# Side-chain replacements in a minibinder against a DinB-like protein

The surface covered by this binder was mostly helical, with exposed aromatic side chains lying among polar ones. It belonged to a DinB-like domain-containing protein from the Asgard group, and the binder was a three-helix minibinder of 70 residues.

Target sequence: MSDNLDILLATKSVRVWRDMEIKLLSKAGCDDLSYRPQTGMSSFGWVLAHQAAIYDFSVNMLIEQGPPMNPEIFKLYQPGTAGEWVGTPLSEIQEYYDATETNLLDWVKKAKPDDFERVIEEGTAPSFFVGMSCREVLTNAFTHLNYHTGHLTAIRKDFEKTKSG

Starting binder sequence: MRRRRGSRRLFELAAALFLMIAYYYSIGDYERAEELYEEAFDVLSEYFGGDDEIAREYMNFMDPDPRYAQ

Predicted structure:
């Protein structure tokens, strides 16, 4: 029971910051998800889709060892892609994010204590995930999404500078 | 053969460092973010048993931006 509270709070933390940046970018007047700072940061739309792809990857591919729930969007924004938004509408990105978030929470609701401590096996994942527990995989996912939410703020603030200058 | 890992506290420290890096990105202090990125690498190298190659693969997974991956 207590394990679910910390995961619920982590999930809400990611969503609140992410949703705030989407709202703030729109208020700043940017309708273009391809916006990308000259500093070489990823585009705003890529980051939004990539965050969903990381939830999909973490739960469906690493923990459950199955296919991503949305292979077409995952392929476009998975780890290793070039950080560029490639035209996926925001509504589809948000549906994907909502679905992968729900899928994560459903896994957590059904998981038994031992499921969190199961380790990722050799030959089923990138080498640095081998030996991580499912709990550590979830920690990585939340850290990864929050890391990228800081990039959303930086991208939005960069856009705001272009408006004033 | 299983890879040696440092304590869970090292992984948690790395996570905290990534959140601090995100903060400095958010306020435009890229120099400070780069310093913390290097510190996160050192912590992760220790977590991965001194294996710098694995730690760098993890860092590239987190942020493939070449300006920080060099």

All structures and effects on binding were computed predictions, and none was measured. Each variant was made from the best design so far and compared with it. Residues belong to the binder unless identified as the target's.

In the starting model, helix 1 ran along the target from Glu136 to Lys157. Phe48 in helix 2 joined several helix 3 residues around target Phe128, while Phe61 and Met62 met target His144.

1. For the A15N/Y58F variant, the predicted affinity improved. In helix 1, Asn15 kept alanine's contact with target Thr143 and added hydrogen bonds to target Asn140 and Thr143. In helix 3, Phe58 gave up tyrosine's hydrogen bond to target Asn140, stayed against target Phe128 and reached target Met132. The new amide may have taken over the polar role of the lost hydroxyl, although neither replacement was tested alone. Both were carried forward.

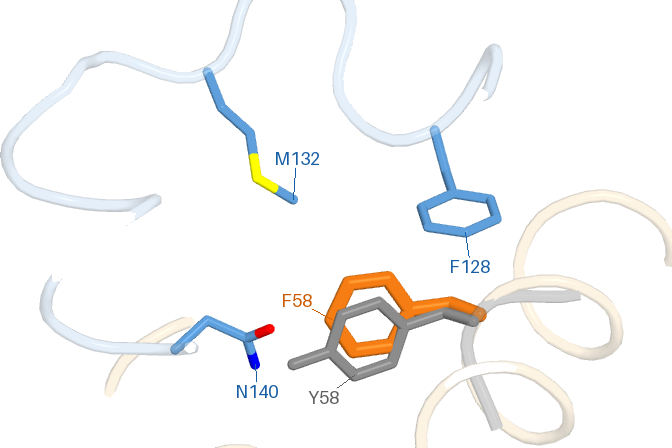
Y58F is shown with the old side chain in gray, the new one in orange, and target Phe128, Met132 and Asn140 in blue. These views use one predicted model apiece and draw its polar contacts as dashes; the text goes by what most predictions agree on, which may be fewer bonds.

2. Once F11K/S26E was in the sequence, the computed affinity was far lower. Phe11 in helix 1 had lain across target Met132, Glu136 and Asn140, of which lysine retained only Met132. Glu26 kept serine's contacts, but hydrogen bonds from Arg5 to the target backbone and from Asn15 to target Asn140 disappeared. Losing the broad aromatic face was a plausible cause, though the new charge at position 26 may also have contributed.

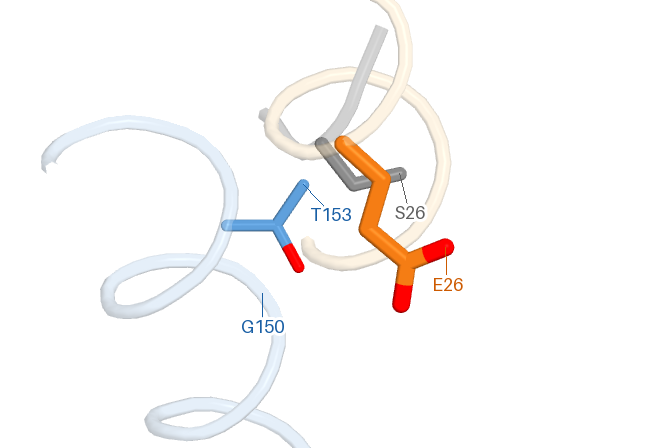
S26E is shown beside target Gly150 and Thr153.

3. The S26N variant was predicted to leave the binder less able to bind the target. Like serine, asparagine at this helix 1 position rested against target Thr153 and kept a backbone hydrogen bond with target Lys157. Nearby, Tyr25 lost contact with target Tyr147, so the larger side chain may have disturbed its neighbors.

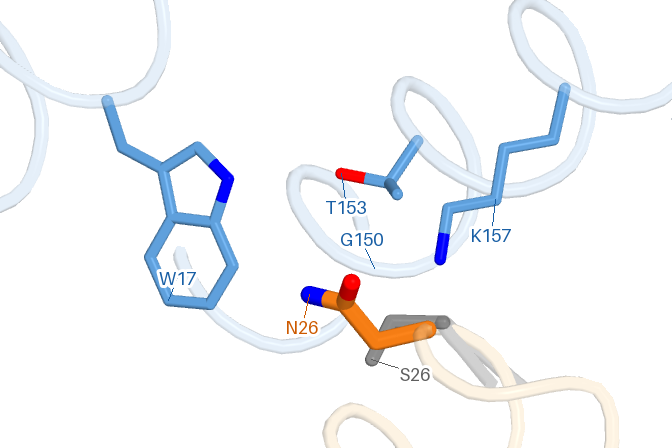
S26N is shown with target Trp17, Gly150, Thr153 and Lys157.

4. R3Y/F18W made the modelled binding weaker. Arg3, in the opening loop, had no lasting contact, and tyrosine only grazed target Ser127 and Val130. Trp18 in helix 1 met target Thr143 and Tyr147, just as phenylalanine had. The larger ring thus found no new partner, but the contacts did not reveal which replacement caused the decline.

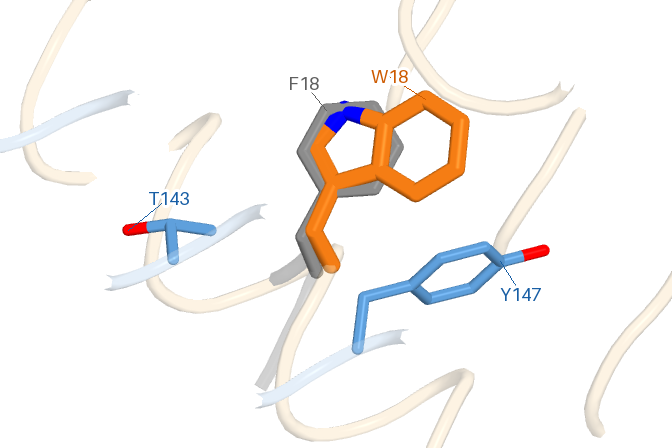
F18W is shown against target Thr143 and Tyr147.

5. The M62L variant was predicted to bind the target far worse. Met62 in helix 3 had spanned target Thr143 and His144, whereas leucine reached only His144. Helix 1 also suffered: Phe11 and Asn15 lost their interactions with target Asn140, and Leu19 parted from target Thr143. Flexible, unbranched methionine probably fitted this junction in a way that shorter, branched leucine could not.

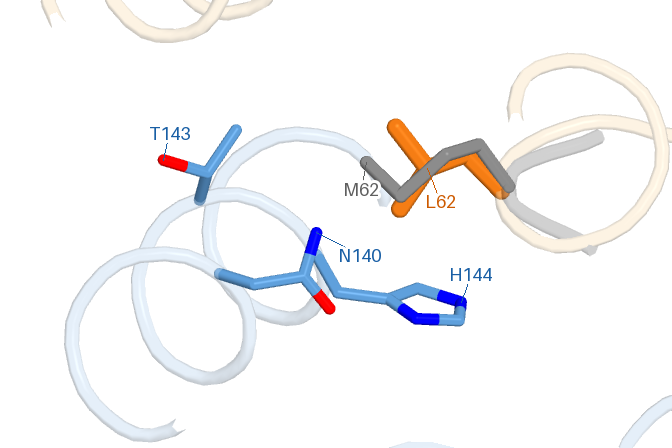
M62L is shown with target Asn140, Thr143 and His144.

6. With F61Y, the binder was expected to bind the target more strongly. Phe61 in helix 3 had occupied a pocket formed by target Phe57, Pro79, Phe128, Phe129 and His144. Tyrosine preserved these contacts and also reached target Ile54. No new hydrogen bond appeared, suggesting that the longer side chain filled the pocket more fully. The replacement was kept.

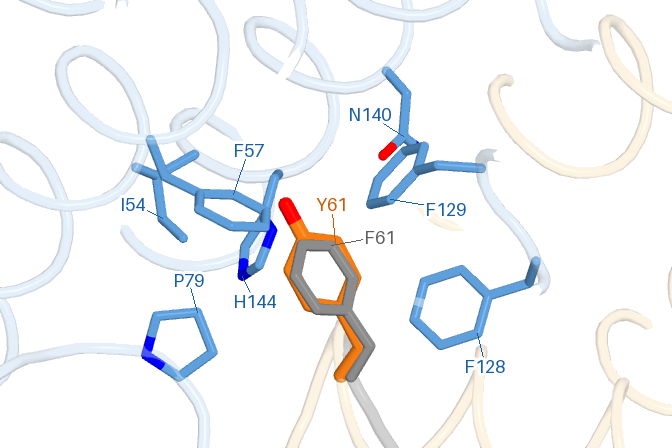
F61Y is shown among target Ile54, Phe57, Pro79, Phe128, Phe129 and His144.

7. For the Y25I variant, the computed affinity rose. Tyr25 in helix 1 had rested on target His151, and isoleucine engaged target Tyr147 as well. Elsewhere, Tyr30 met target Met41 while Phe18 left target Thr143. A compact aliphatic side chain may have fitted against the target's rings better than another ring did. Ile25 was carried forward.

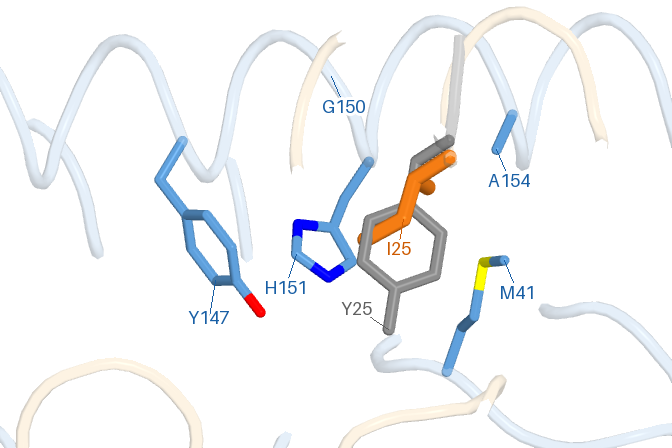
Y25I is shown with target Met41, Tyr147, Gly150, His151 and Ala154.

8. Once F48D was introduced, the predicted affinity was much lower. Phe48 in helix 2 had lain against target Phe128, and with aspartate the binder could no longer be placed reliably. A short, charged side chain presumably removed hydrophobic packing and was costly to bury beside the target's ring.

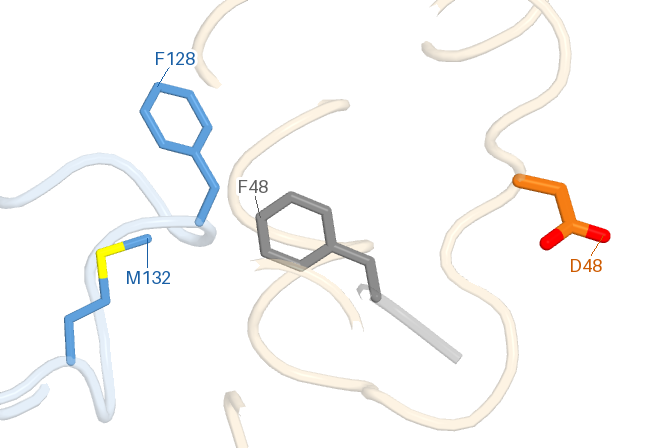
F48D is shown near target Phe128 and Met132, with the variant laid onto the earlier design's pose.

9. The E53S variant was predicted to leave the binder about as able to bind the target. Neither glutamate nor serine at this helix 3 position made a persistent contact, which suited a tolerant site outside the interface. Glu57 gained a hydrogen bond to target Ser127 without evident benefit, and Glu53 was retained.

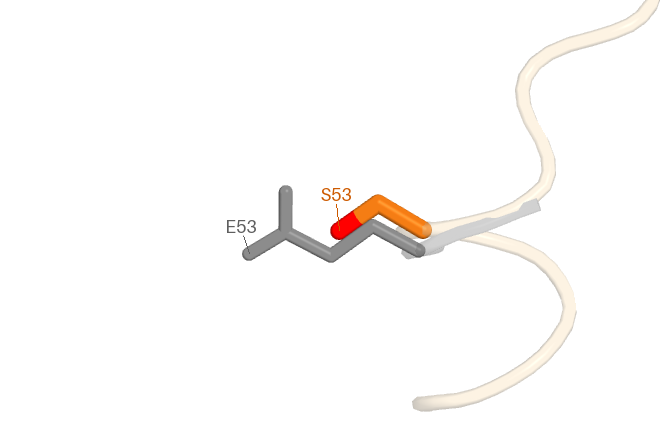
E53S is shown with no target residue close enough to be drawn.

10. E12L/I54E made the predicted binding stronger. Leu12 in helix 1 merely brushed target Thr139, where glutamate had made no stable contact. In helix 3, Glu54 preserved isoleucine's packing against target Phe128 and added hydrogen bonds to that residue's backbone and to target Ser127. Tyr47 also regained a hydrogen bond to target Glu136. Glutamate seemed suited to the polar rim of this hydrophobic patch, although its effect was not isolated. Both replacements were kept.

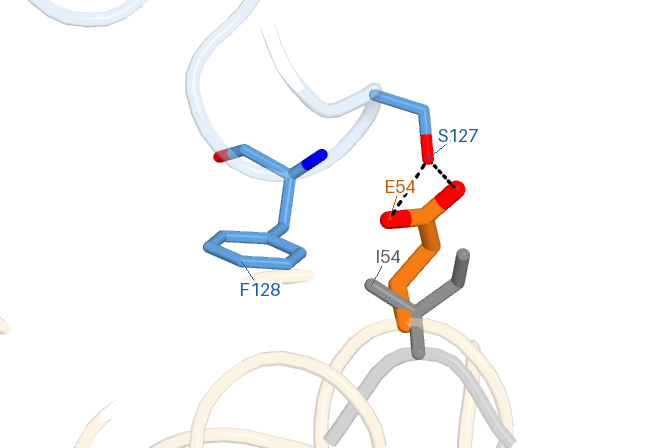
I54E is shown beside target Ser127 and Phe128.

11. The P64S variant bound the target worse in the prediction. Neither residue, in the loop after helix 3, touched the target consistently, so direct contacts did not explain the result. Proline may have helped by restraining the loop. Ile25 also lost contact with target Tyr147.

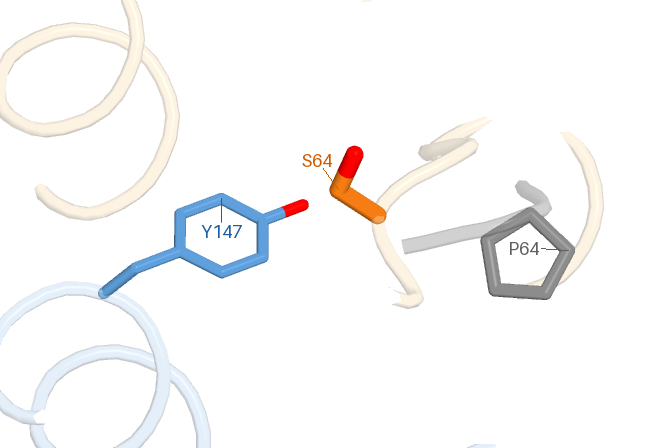
P64S is shown near target Tyr147, with the old binder laid onto the new pose.

12. With F11I/Y61L, the binder was expected to bind far less strongly. Phe11 had covered target Met132, Glu136 and Asn140, and Tyr61 had filled the aromatic pocket. The variant gave no trustworthy bound arrangement from which to read new contacts. Smaller aliphatic side chains probably could not substitute for the rings, but the loss could not be assigned to either position.

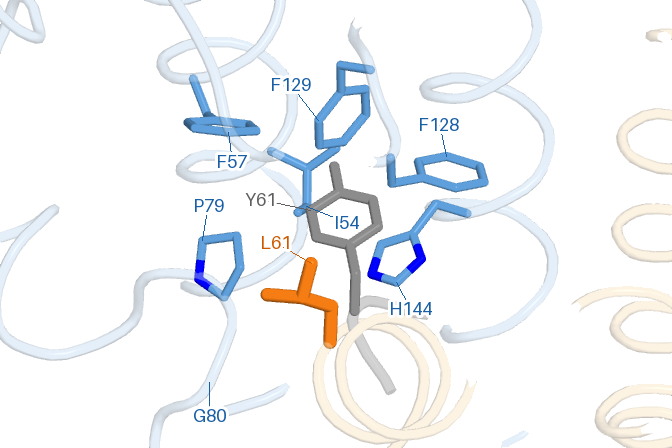
Y61L is shown with target Phe57, Pro79, Phe128, Phe129 and His144.

13. For the R5Q/A22I variant, the modelled affinity declined. Glutamine in the opening loop lost arginine's hydrogen bonds to the backbone of target Phe128 and Val130. In helix 1, Ile22 extended alanine's contact with target Tyr147 to target Gly150 and His151, but Ile25 lost its hold on target Tyr147 and His151. The added bulk may simply have displaced a neighbor, and either replacement could have been responsible.

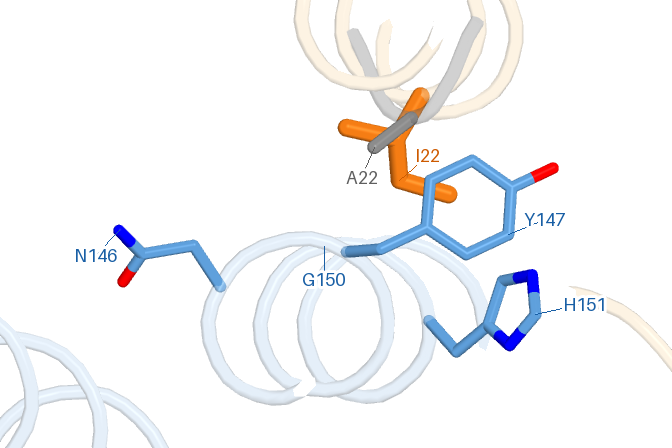
A22I is shown with target Asn146, Tyr147, Gly150 and His151.

14. Once E54I/Y61F was in the sequence, the computed affinity was lower. Both replacements restored starting residues. Ile54 still met target Phe128 but lost the hydrogen bonds to its backbone and to target Ser127, while Phe61 had the same partners as tyrosine. The result agreed with variants 6 and 10 without separating the two positions.

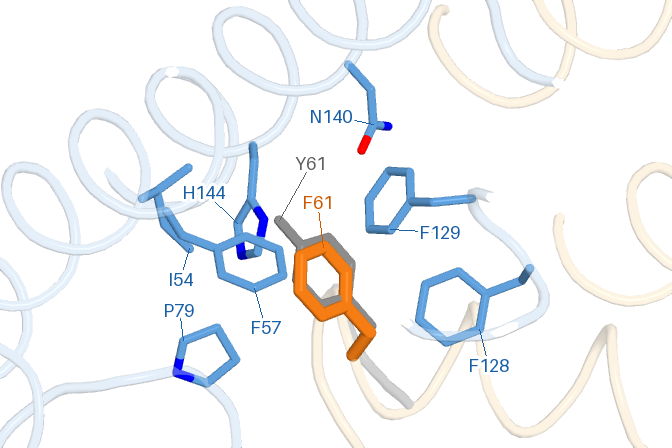
Y61F is shown among target Phe57, Pro79, Phe128, Phe129 and His144.

15. The S26A variant was predicted to leave the binder less able to bind the target. Alanine kept the contact with target Thr153 and the backbone hydrogen bond with target Lys157, and even added target Gly150, so the contacts offered no explanation. Since asparagine had also fared worse, serine's combination of small size and polarity may have mattered.

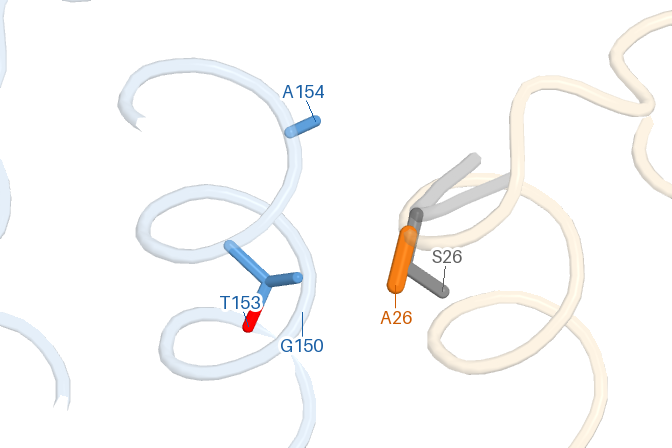
S26A is shown beside target Gly150, Thr153 and Ala154.

16. Y61E/Q70S made the predicted binding far weaker. Tyr61 had occupied the aromatic pocket, and the terminal Gln70 had formed hydrogen bonds to the backbone of target Gly40 and Ala82. The variant's position on the target was too uncertain to assign contacts. Putting a carboxylate into a largely nonpolar pocket was the likelier cause, although Ser70 could have contributed.

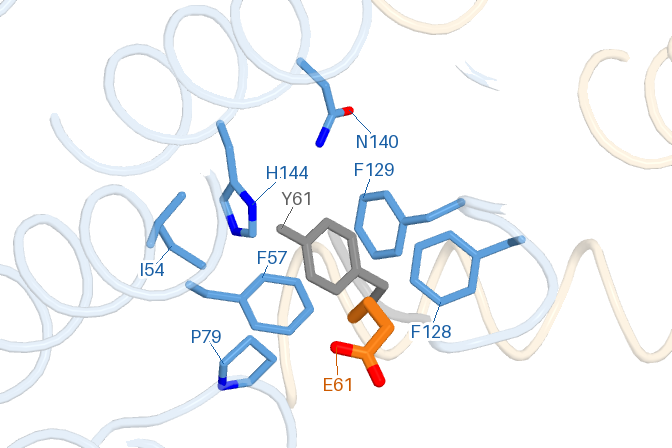
Y61E is shown with target Phe57, Pro79, Phe128, Phe129 and His144.

The best design overall was variant 10, which carried E12L/A15N/Y25I/I54E/Y58F/F61Y. It was predicted to bind far better than the starting design, and its interface was modelled with confidence.

Final binder sequence: MRRRRGSRRLFLLANALFLMIAYYISIGDYERAEELYEEAFDVLSEYFGGDDEEAREFMNYMDPDPRYAQ

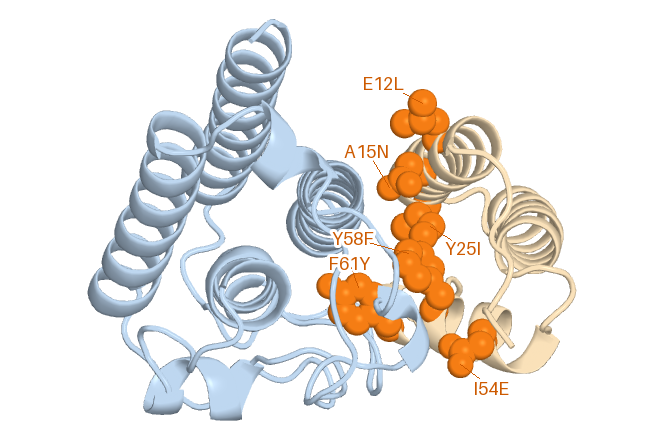
The final complex is shown with the target in pale blue, the binder in pale orange, and side chains that differ from the start as orange spheres.

Against this target, the predictions favored an aromatic core: Phe48 and Phe58 around target Phe128, Phe11 over target Met132, and tyrosine in preference to phenylalanine in the pocket at position 61. Methionine was preferred to leucine at position 62, beside target His144. Around target Tyr147 and His151, the favored arrangement combined Phe18, a small Ala22 and an aliphatic Ile25, followed by Ser26. Polar groups accompanied this packing, with Asn15 facing target Asn140 and Thr143, and Glu54 and Arg5 reaching the target backbone around Phe128, although these three were tested only in paired replacements.

The predictions argued most strongly against leucine at position 62 and against variants that exchanged the rings at positions 11, 48 or 61 for charged or smaller aliphatic side chains. They also disfavored the replacements tried for Ser26 and Pro64, and the paired variants that enlarged positions 18 or 22. Additional contacts alone did not ensure better predicted binding.